The target is the UPF0473 protein AOC36_06010 from the Terrabacteria group.

Target sequence: MDETTMIVIDNEGNEVTMEILFTFKDDNYGKEYVLYINPEDEDGEVYVSSYTEEGELLDITDEQEWDMIEEVFNAFILKHDEDLVH

Starting nanobody, numbered sequentially along the chain: QVQLQESGGGLVQAGSSLRLACAATGSISNIKIMGWYRQAPGKQRGMVAIIGDDGKTKYADSVKGRFTISRDNAKNTVYLQMNSLKPEDTATYYCHAYSSGRVGGKISIEDYWGQGTQVTVSS

In silico complex, binder last:
């Protein structure tokens, strides 16, 4: 498996290969997070999940948790501006 | 939709100053980063200066100490103060806005560009 990609199952049960933008761990929540895109989509949408040691992707529903993740993502964007400018 | 309106470009002599402004209008609540990029003929477009909604800034090495980016959040306007201009600063300067927002467990991102304003620095 390519360390920059992962397989996810869509809502119709199909396997979709996704490109990983980055991962991070947050000590306050004790979780690891993955931010990823579908390279075949041109929508500019970034998927966000936490993941278990077994590789299960979990939705994020807590507002404070989301606020933290968005802050991390925006810091990533500011740091990597050349890579994300179209 | 976000519209970016640039102003302040022109022709100046080396050592002079110029101040660029870019006003953002439209769906502006999700703009996280604004900034300036420039492109000279035969070169790739490159970052000049960017500023986040938290006030953090980043500059290209070639402009550090000479250029200052600032943002007026009340007017959604970003400024580039360009001091000690050199002929190598000659380029088309583009305003850029990066927006992001949460939509149903995803982050939706968009980039917006101005039309560009010419800065020409003669020796």
């Amino acid at each position: 498996m390519d360390e920059t990609t992962m397989i996810v199952i869509d809502n119709e049960g199909n396997e979709v290969t996704m490109e990983i933008l980055f991962t991070f761990k947050d000590d306050n929540y004790g979780k690891e997070y993955v931010l990823y895109i579908n390279p075949e989509d041109e929508d500019g949408e970034v998927y966000v999940s936490s993941y278990t040691e077994e590789g299960e992707l979990l939705d994020i529903t807590d507002e404070q948790e989301w606020d933290m993740i968005e802050e991390v993502f925006n810091a990533f964007i500011l740091k990597h501006d050349e890579d994300l400018v179209h | 939709q976000v519209q970016l309106q640039e102003s302040g470009g022109g022709l100046v002599q080396a050592g002079s100053s110029l101040r660029l402004a870019c006003a953002a209008t439209g769906s502006i609540s999700n703009i996280k980063i604004m900034g300036w990029y420039r492109q000279a003929p035969g070169k790739q477009r490159g970052m000049v200066a960017i500023i986040g909604d938290d006030g953090k800034t980043k500059y290209a090495d070639s402009v550090k100490g000479r250029f200052t980016i600032s943002r007026d959040n009340a007017k959604n306007t970003v400024y580039l103060q360009m001091n000690s201009l050199k002929p190598e600063d000659t380029a088309t300067y583009y305003c850029h806005a990066y927006s992001s927002g949460r939509v149903g467990g995803k982050i939706s991102i968009e980039d917006y560009w101005g039309q560009g304003t010419q800065v020409t620095v003669s020796s």

All structures and effects described here come from computational prediction, and none has been confirmed by experiment.

The first design makes the substitution G101R in the nanobody's CDR3 and ranks better than the starting sequence. Neither Gly101 nor Arg101 holds a steady contact with the target, although framework Met47 now meets the target's Asp81. Direct contacts do not explain the gain, but extra positive charge may suit this acidic protein. This design becomes the template, the best so far, on which new substitutions are made and judged.

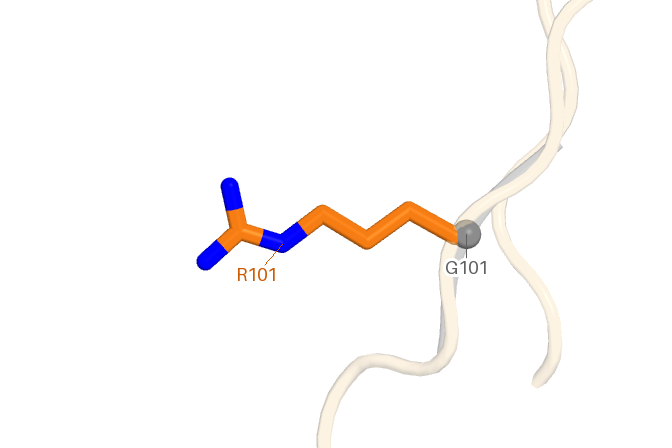
G101R, with the old side chain in gray and the new in orange; target residues, blue in these close-ups, are too distant to appear here. In every panel, a dashed line is a polar contact in that particular model; the text follows the consensus of the predictions, so the two can differ.

I109A, also in CDR3, is far inferior by the score. Ile109 lies against the target's Gly44 and Phe73 and forms a backbone hydrogen bond with Gly44. Alanine keeps none of this, and the framework contacts of Met47 and Trp113 also disappear. The larger hydrophobic side chain probably holds the backbone in position to bond.

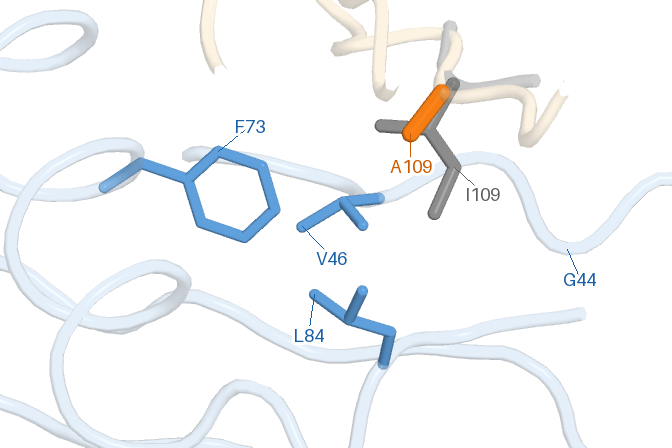
I109A beside the target's Gly44, Val46, Phe73 and Leu84.

With I50W in CDR2, predicted affinity is lower. Tryptophan touches the target's Leu78 just as isoleucine does, but the binder's Met47 leaves Asp81, and its Lys58 loses a hydrogen bond to the backbone of Lys79. The bulky ring seems to unsettle its neighbors without finding a new partner.

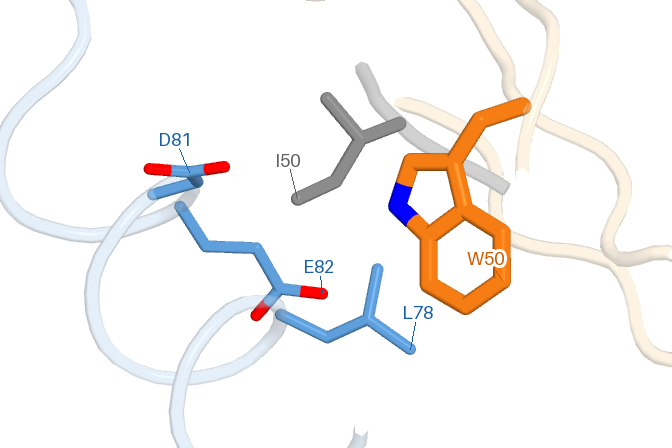
I50W with the target's Leu78, Asp81 and Glu82.

The CDR2 substitution G52E ranks worse. Gly52 only grazes the target's Leu78, whereas glutamate rests against it, and the binder's Ser100 loses its hydrogen bond to Asn74. A side chain here may crowd the target's helix.

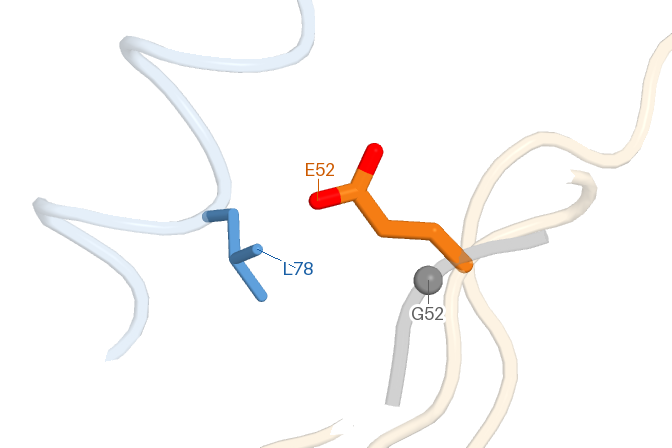
G52E next to the target's Leu78.

R102V in CDR3 is superior by the score. Arg102 forms a salt bridge with the target's Glu63 and leans on Trp66. Valine gives up the bridge and contacts Trp66 and Glu70, while the binder's Ile107 leaves Trp66. Glu70 also gains a salt bridge from Lys32 and hydrogen bonds from Ser100 and the Arg101 backbone. The compact side chain plausibly lets the loop settle around this glutamate, and the template now includes Val102.

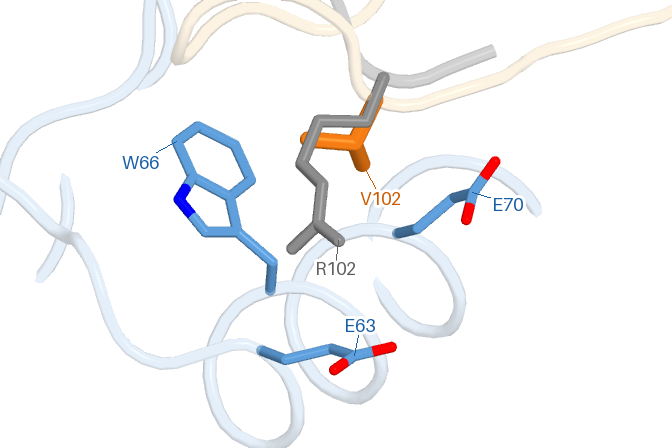
R102V with the target's Glu63, Trp66 and Glu70.

Predicted affinity falls with G52V in CDR2. Valine makes fuller contact with the target's Leu78 than glycine, but the binder's Ile33 parts from Ile77 and Lys58 loses its bond to Lys79. Since charged and hydrophobic replacements both fare poorly, the position probably needs glycine's small size or backbone freedom.

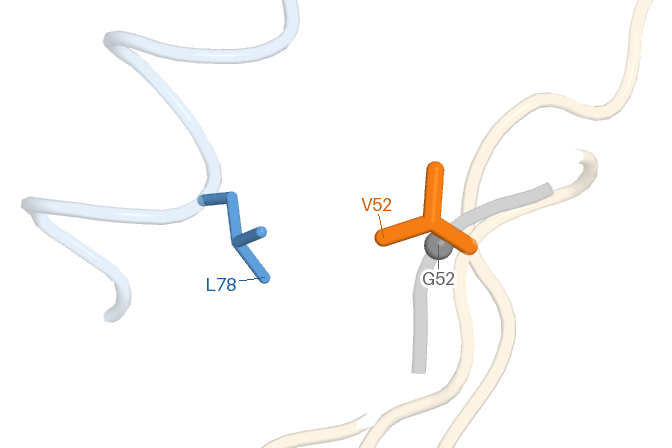
G52V next to the target's Leu78.

G105Y in CDR3 ranks about level with the template, which is kept. Glycine brushes the target's Val48 and Trp66, while tyrosine reaches Ile60, Thr61 and Trp66. The binder's Arg101 loses its backbone bond to Glu70. There is room for a ring here, but covering more surface brings no net benefit.

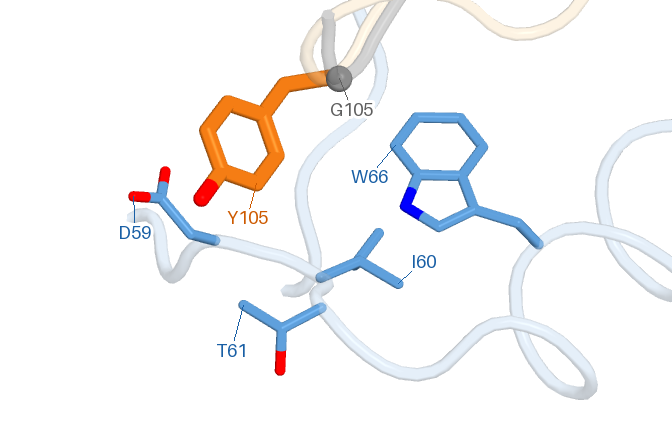
G105Y with the target's Asp59, Ile60, Thr61 and Trp66.

D111N in CDR3 gives higher predicted affinity. Asp111 has only marginal contact with the target's Leu84, Val85 and His86, and asparagine only with Leu84. Elsewhere, the binder's Tyr98 comes to rest against Asn74, and the bond from Arg101 to Glu70 is lost. Removing a negative charge near an acidic target is a likely reason for the gain. Asn111 joins Arg101 and Val102 in the template.

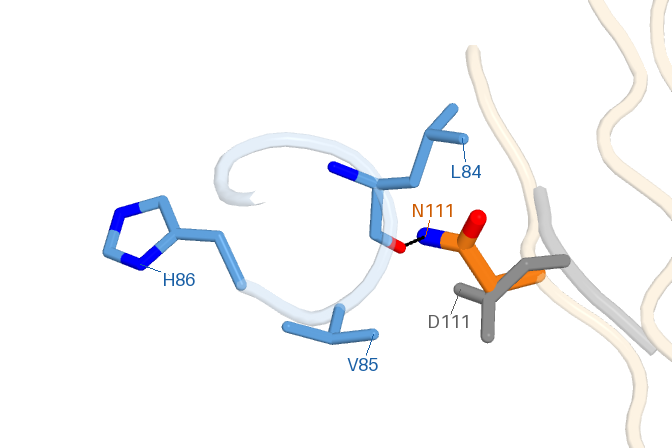
D111N near the target's Leu84, Val85 and His86.

S108L in CDR3 leaves the score essentially unchanged and is not adopted. Serine's hydrogen bond to the target's Glu45 gives way to a nonpolar contact with the same residue, and the binder's Lys106 forms a salt bridge with it. These ways of meeting the target's strand appear roughly equivalent.

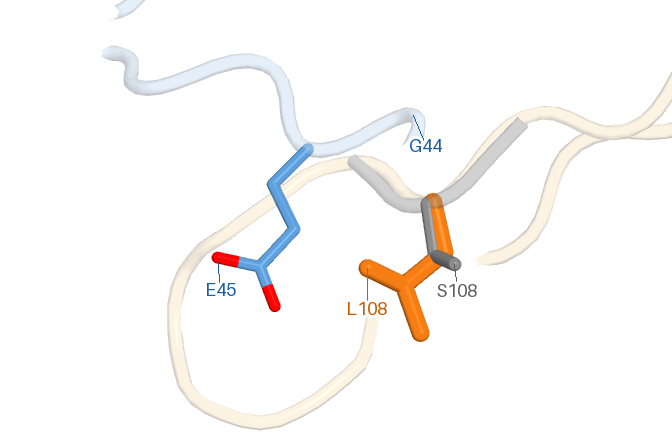
S108L beside the target's Gly44 and Glu45.

The CDR3 substitution S100T ranks far worse. Ser100 hydrogen-bonds to both Glu70 and Asn74 on the target's helix. Threonine keeps the Glu70 bond and touches Phe73, but no longer bonds to Asn74. The binder's Tyr98 also lets go of Asn74, and Lys32 of Glu70, and new contacts from Lys106 and Ile107 do not compensate. One added methyl group is apparently too much for this close-fitting polar network.

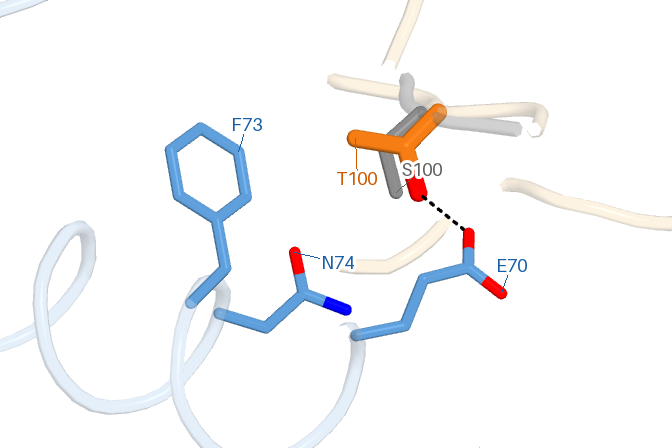
S100T with the target's Glu70, Phe73 and Asn74.

S108G in CDR3 is inferior by the score. Glycine cannot make serine's hydrogen bond and hardly reaches the target's Glu45. Although Lys106 bridges to that glutamate, the binder's Ile109 loses both its backbone bond and its packing at Gly44. Because leucine is tolerated at 108, the cost probably comes from a looser backbone or the absence of any side chain.

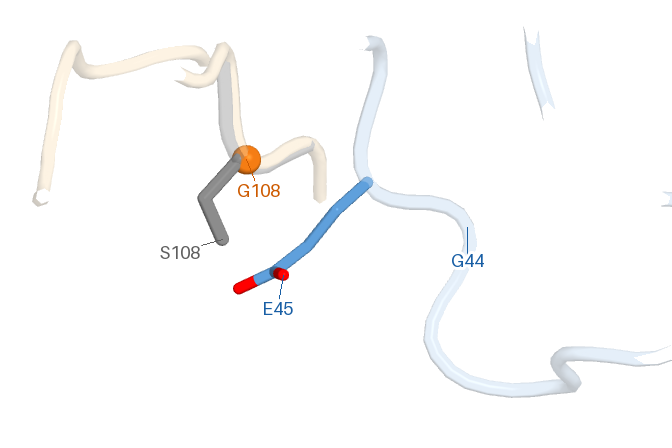
S108G beside the target's Gly44 and Glu45.

Predicted affinity holds steady with K56D in CDR2, and the template stays. Lysine and aspartate alike only skim the target's Leu78, and no other contact changes. Even a charge reversal matters little at this peripheral spot, so any preference about charge seems to depend on position.

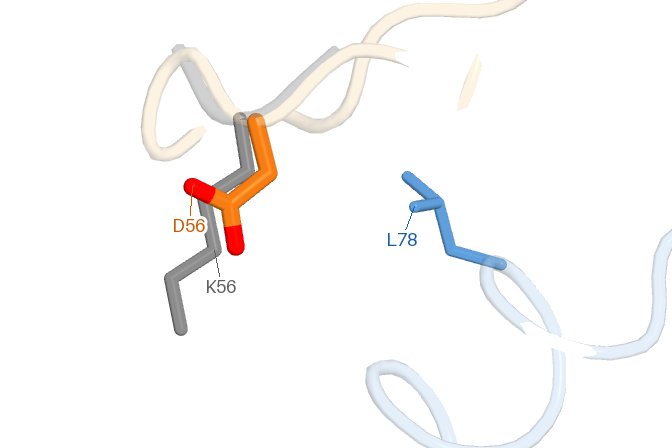
K56D near the target's Leu78.

I33V in CDR1 makes predicted affinity much lower. Ile33 nestles among the target's Ile77, Leu78 and Leu84, whereas valine retains only a faint touch on Leu78. At the target's Glu45, a salt bridge from Lys106 replaces the bond from Ser108. Valine is just one carbon smaller, which suggests that this hydrophobic patch needs isoleucine's full reach.

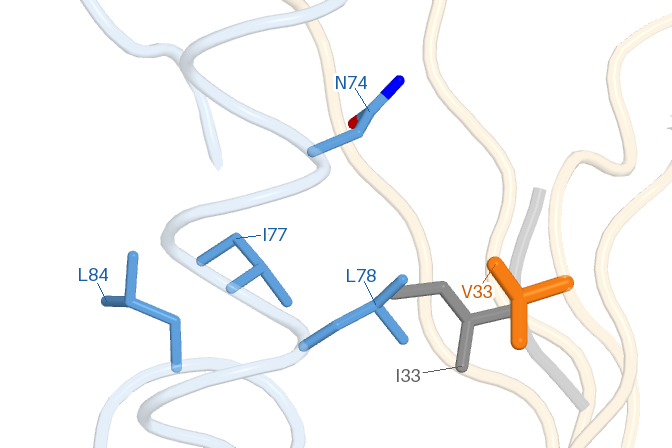
I33V with the target's Asn74, Ile77, Leu78 and Leu84.

The design carrying I109Y in CDR3 ranks worse. Tyrosine preserves the backbone bond and packing at the target's Gly44, but contacts Val46 instead of Phe73. Lys106 again takes over from Ser108 at Glu45. Alanine and tyrosine both lose Phe73, so a medium-sized aliphatic side chain appears to fit this site best.

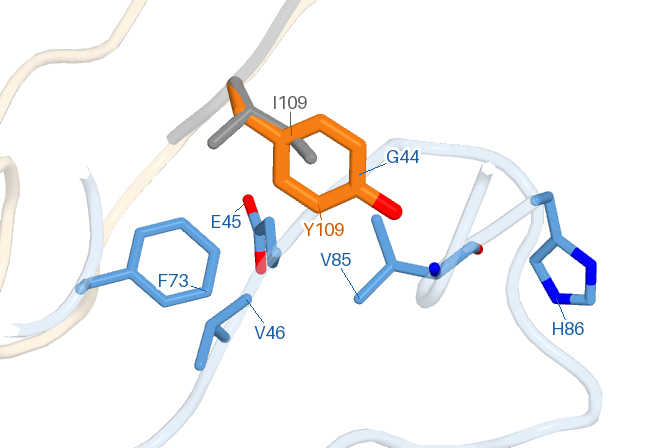
I109Y among the target's Gly44, Glu45, Val46, Phe73, Val85 and His86.

K32D in CDR1 is inferior by the score. Both residues touch the target's Asn74, but aspartate cannot form lysine's salt bridge with Glu70 and probably repels it. The binder's Ser108 and Ile109 lose their hydrogen bonds too, while Arg101 bonds to Glu70 and Lys106 bridges to Glu45. Unlike Lys56, this lysine has an acidic partner, which likely explains why reversing its charge is costly.

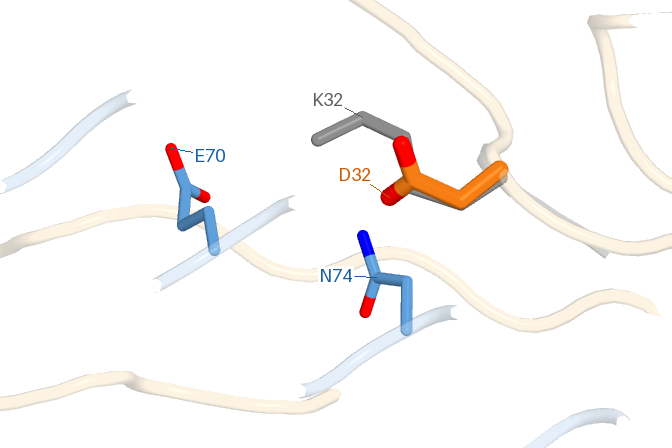
K32D with the target's Glu70 and Asn74.

V102R, which restores the original CDR3 residue, lowers predicted affinity. Arginine stays on the target's Trp66 and recovers the Glu63 salt bridge, and Lys106 and Ile107 each gain a contact. However, position 102, Lys32 and Ser100 all part from Glu70, and Tyr98 loses its packing against Asn74. This supports the inference that the network around Glu70 is worth more than the bridge to Glu63.

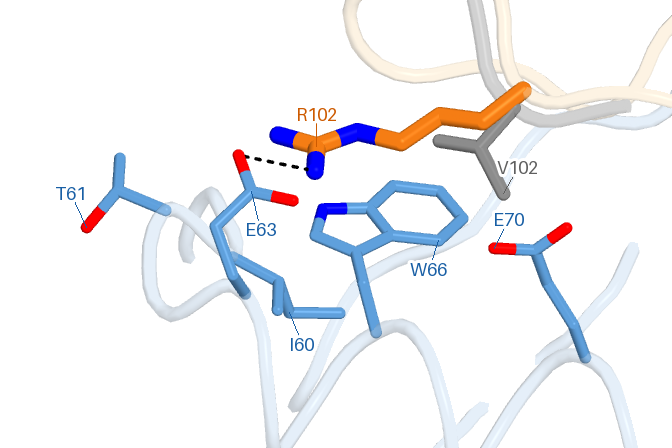
V102R with the target's Ile60, Thr61, Glu63, Trp66 and Glu70.

With N111L in CDR3, the ranking is much the same, so asparagine stays. Leucine lightly touches the target's Leu84 and His86, adding little to asparagine's slight contact with Leu84. Two unlike neutral residues perform similarly, consistent with the earlier gain coming from the removal of aspartate's charge.

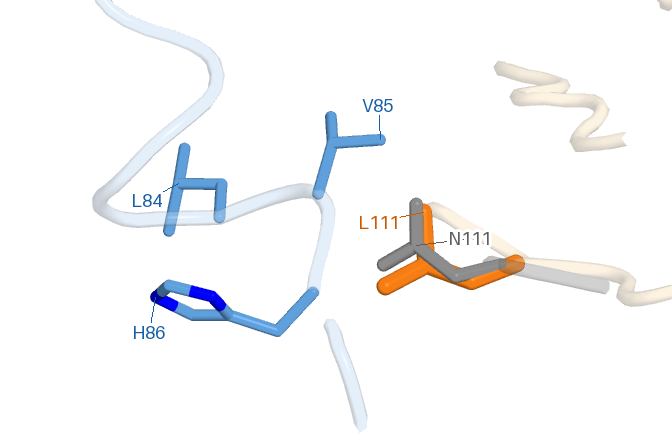
N111L near the target's Leu84, Val85 and His86.

S100Y in CDR3 is far inferior by the score. Serine bonds to the target's Glu70 and Asn74, but with tyrosine the complex cannot be modelled reliably, so no new contacts can be assigned. Together with the threonine result, this suggests there is little room for anything larger than serine.

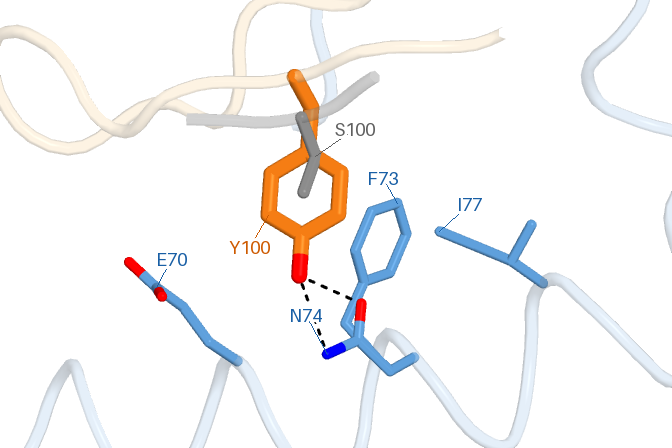
S100Y with the target's Glu70, Phe73, Asn74 and Ile77.

The best design overall combines G101R, R102V and D111N. It ranks far better than the starting nanobody, and its interface is predicted with confidence.

Final sequence: QVQLQESGGGLVQAGSSLRLACAATGSISNIKIMGWYRQAPGKQRGMVAIIGDDGKTKYADSVKGRFTISRDNAKNTVYLQMNSLKPEDTATYYCHAYSSRVVGGKISIENYWGQGTQVTVSS

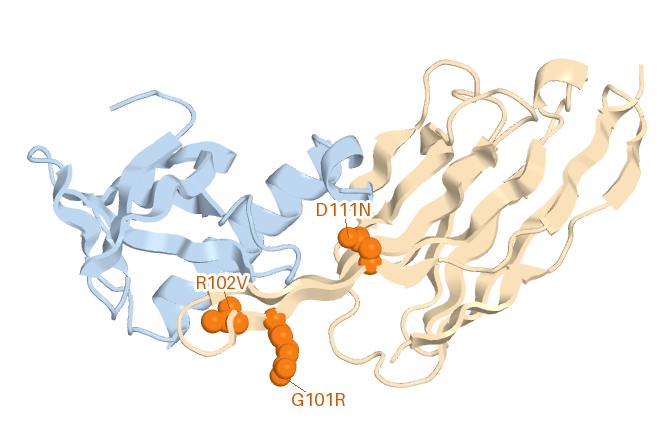
The final complex, with the target in pale blue, the nanobody in pale orange and the side chains that differ from the start as orange spheres.

The predictions favor a binder that grips both the target's helical surface and the neighboring strand. On the helical side, they favor isoleucine at binder position 33 to fill the patch of Ile77, Leu78 and Leu84, with Ile50 also on Leu78. The target's Glu70 and Asn74 are best served by a small hydrogen-bonding serine at 100 and a positive lysine at 32, supported by Tyr98 and by a compact valine at 102 against Trp66. The binder's Lys58 adds polar links to Lys79 and Asp81.

Along the strand and its adjoining loop, the binder's Ile107 and Ile109 make backbone bonds to the target's Val46 and Gly44 while their aliphatic side chains share Phe73. Serine or leucine works at binder position 108, arginine is preferred to glycine at 101, and a neutral residue is preferred at 111. The substitutions tried at 56 and 105 make little difference.

The predictions argue against shortening Ile33 or Ile109, enlarging Ser100, placing large aromatic rings at 50 or 109, replacing Gly52, or introducing glycine at 108. They also disfavor aspartate at 32 or 111, and an arginine at 102 that wins one salt bridge at the expense of the network around the target's Glu70.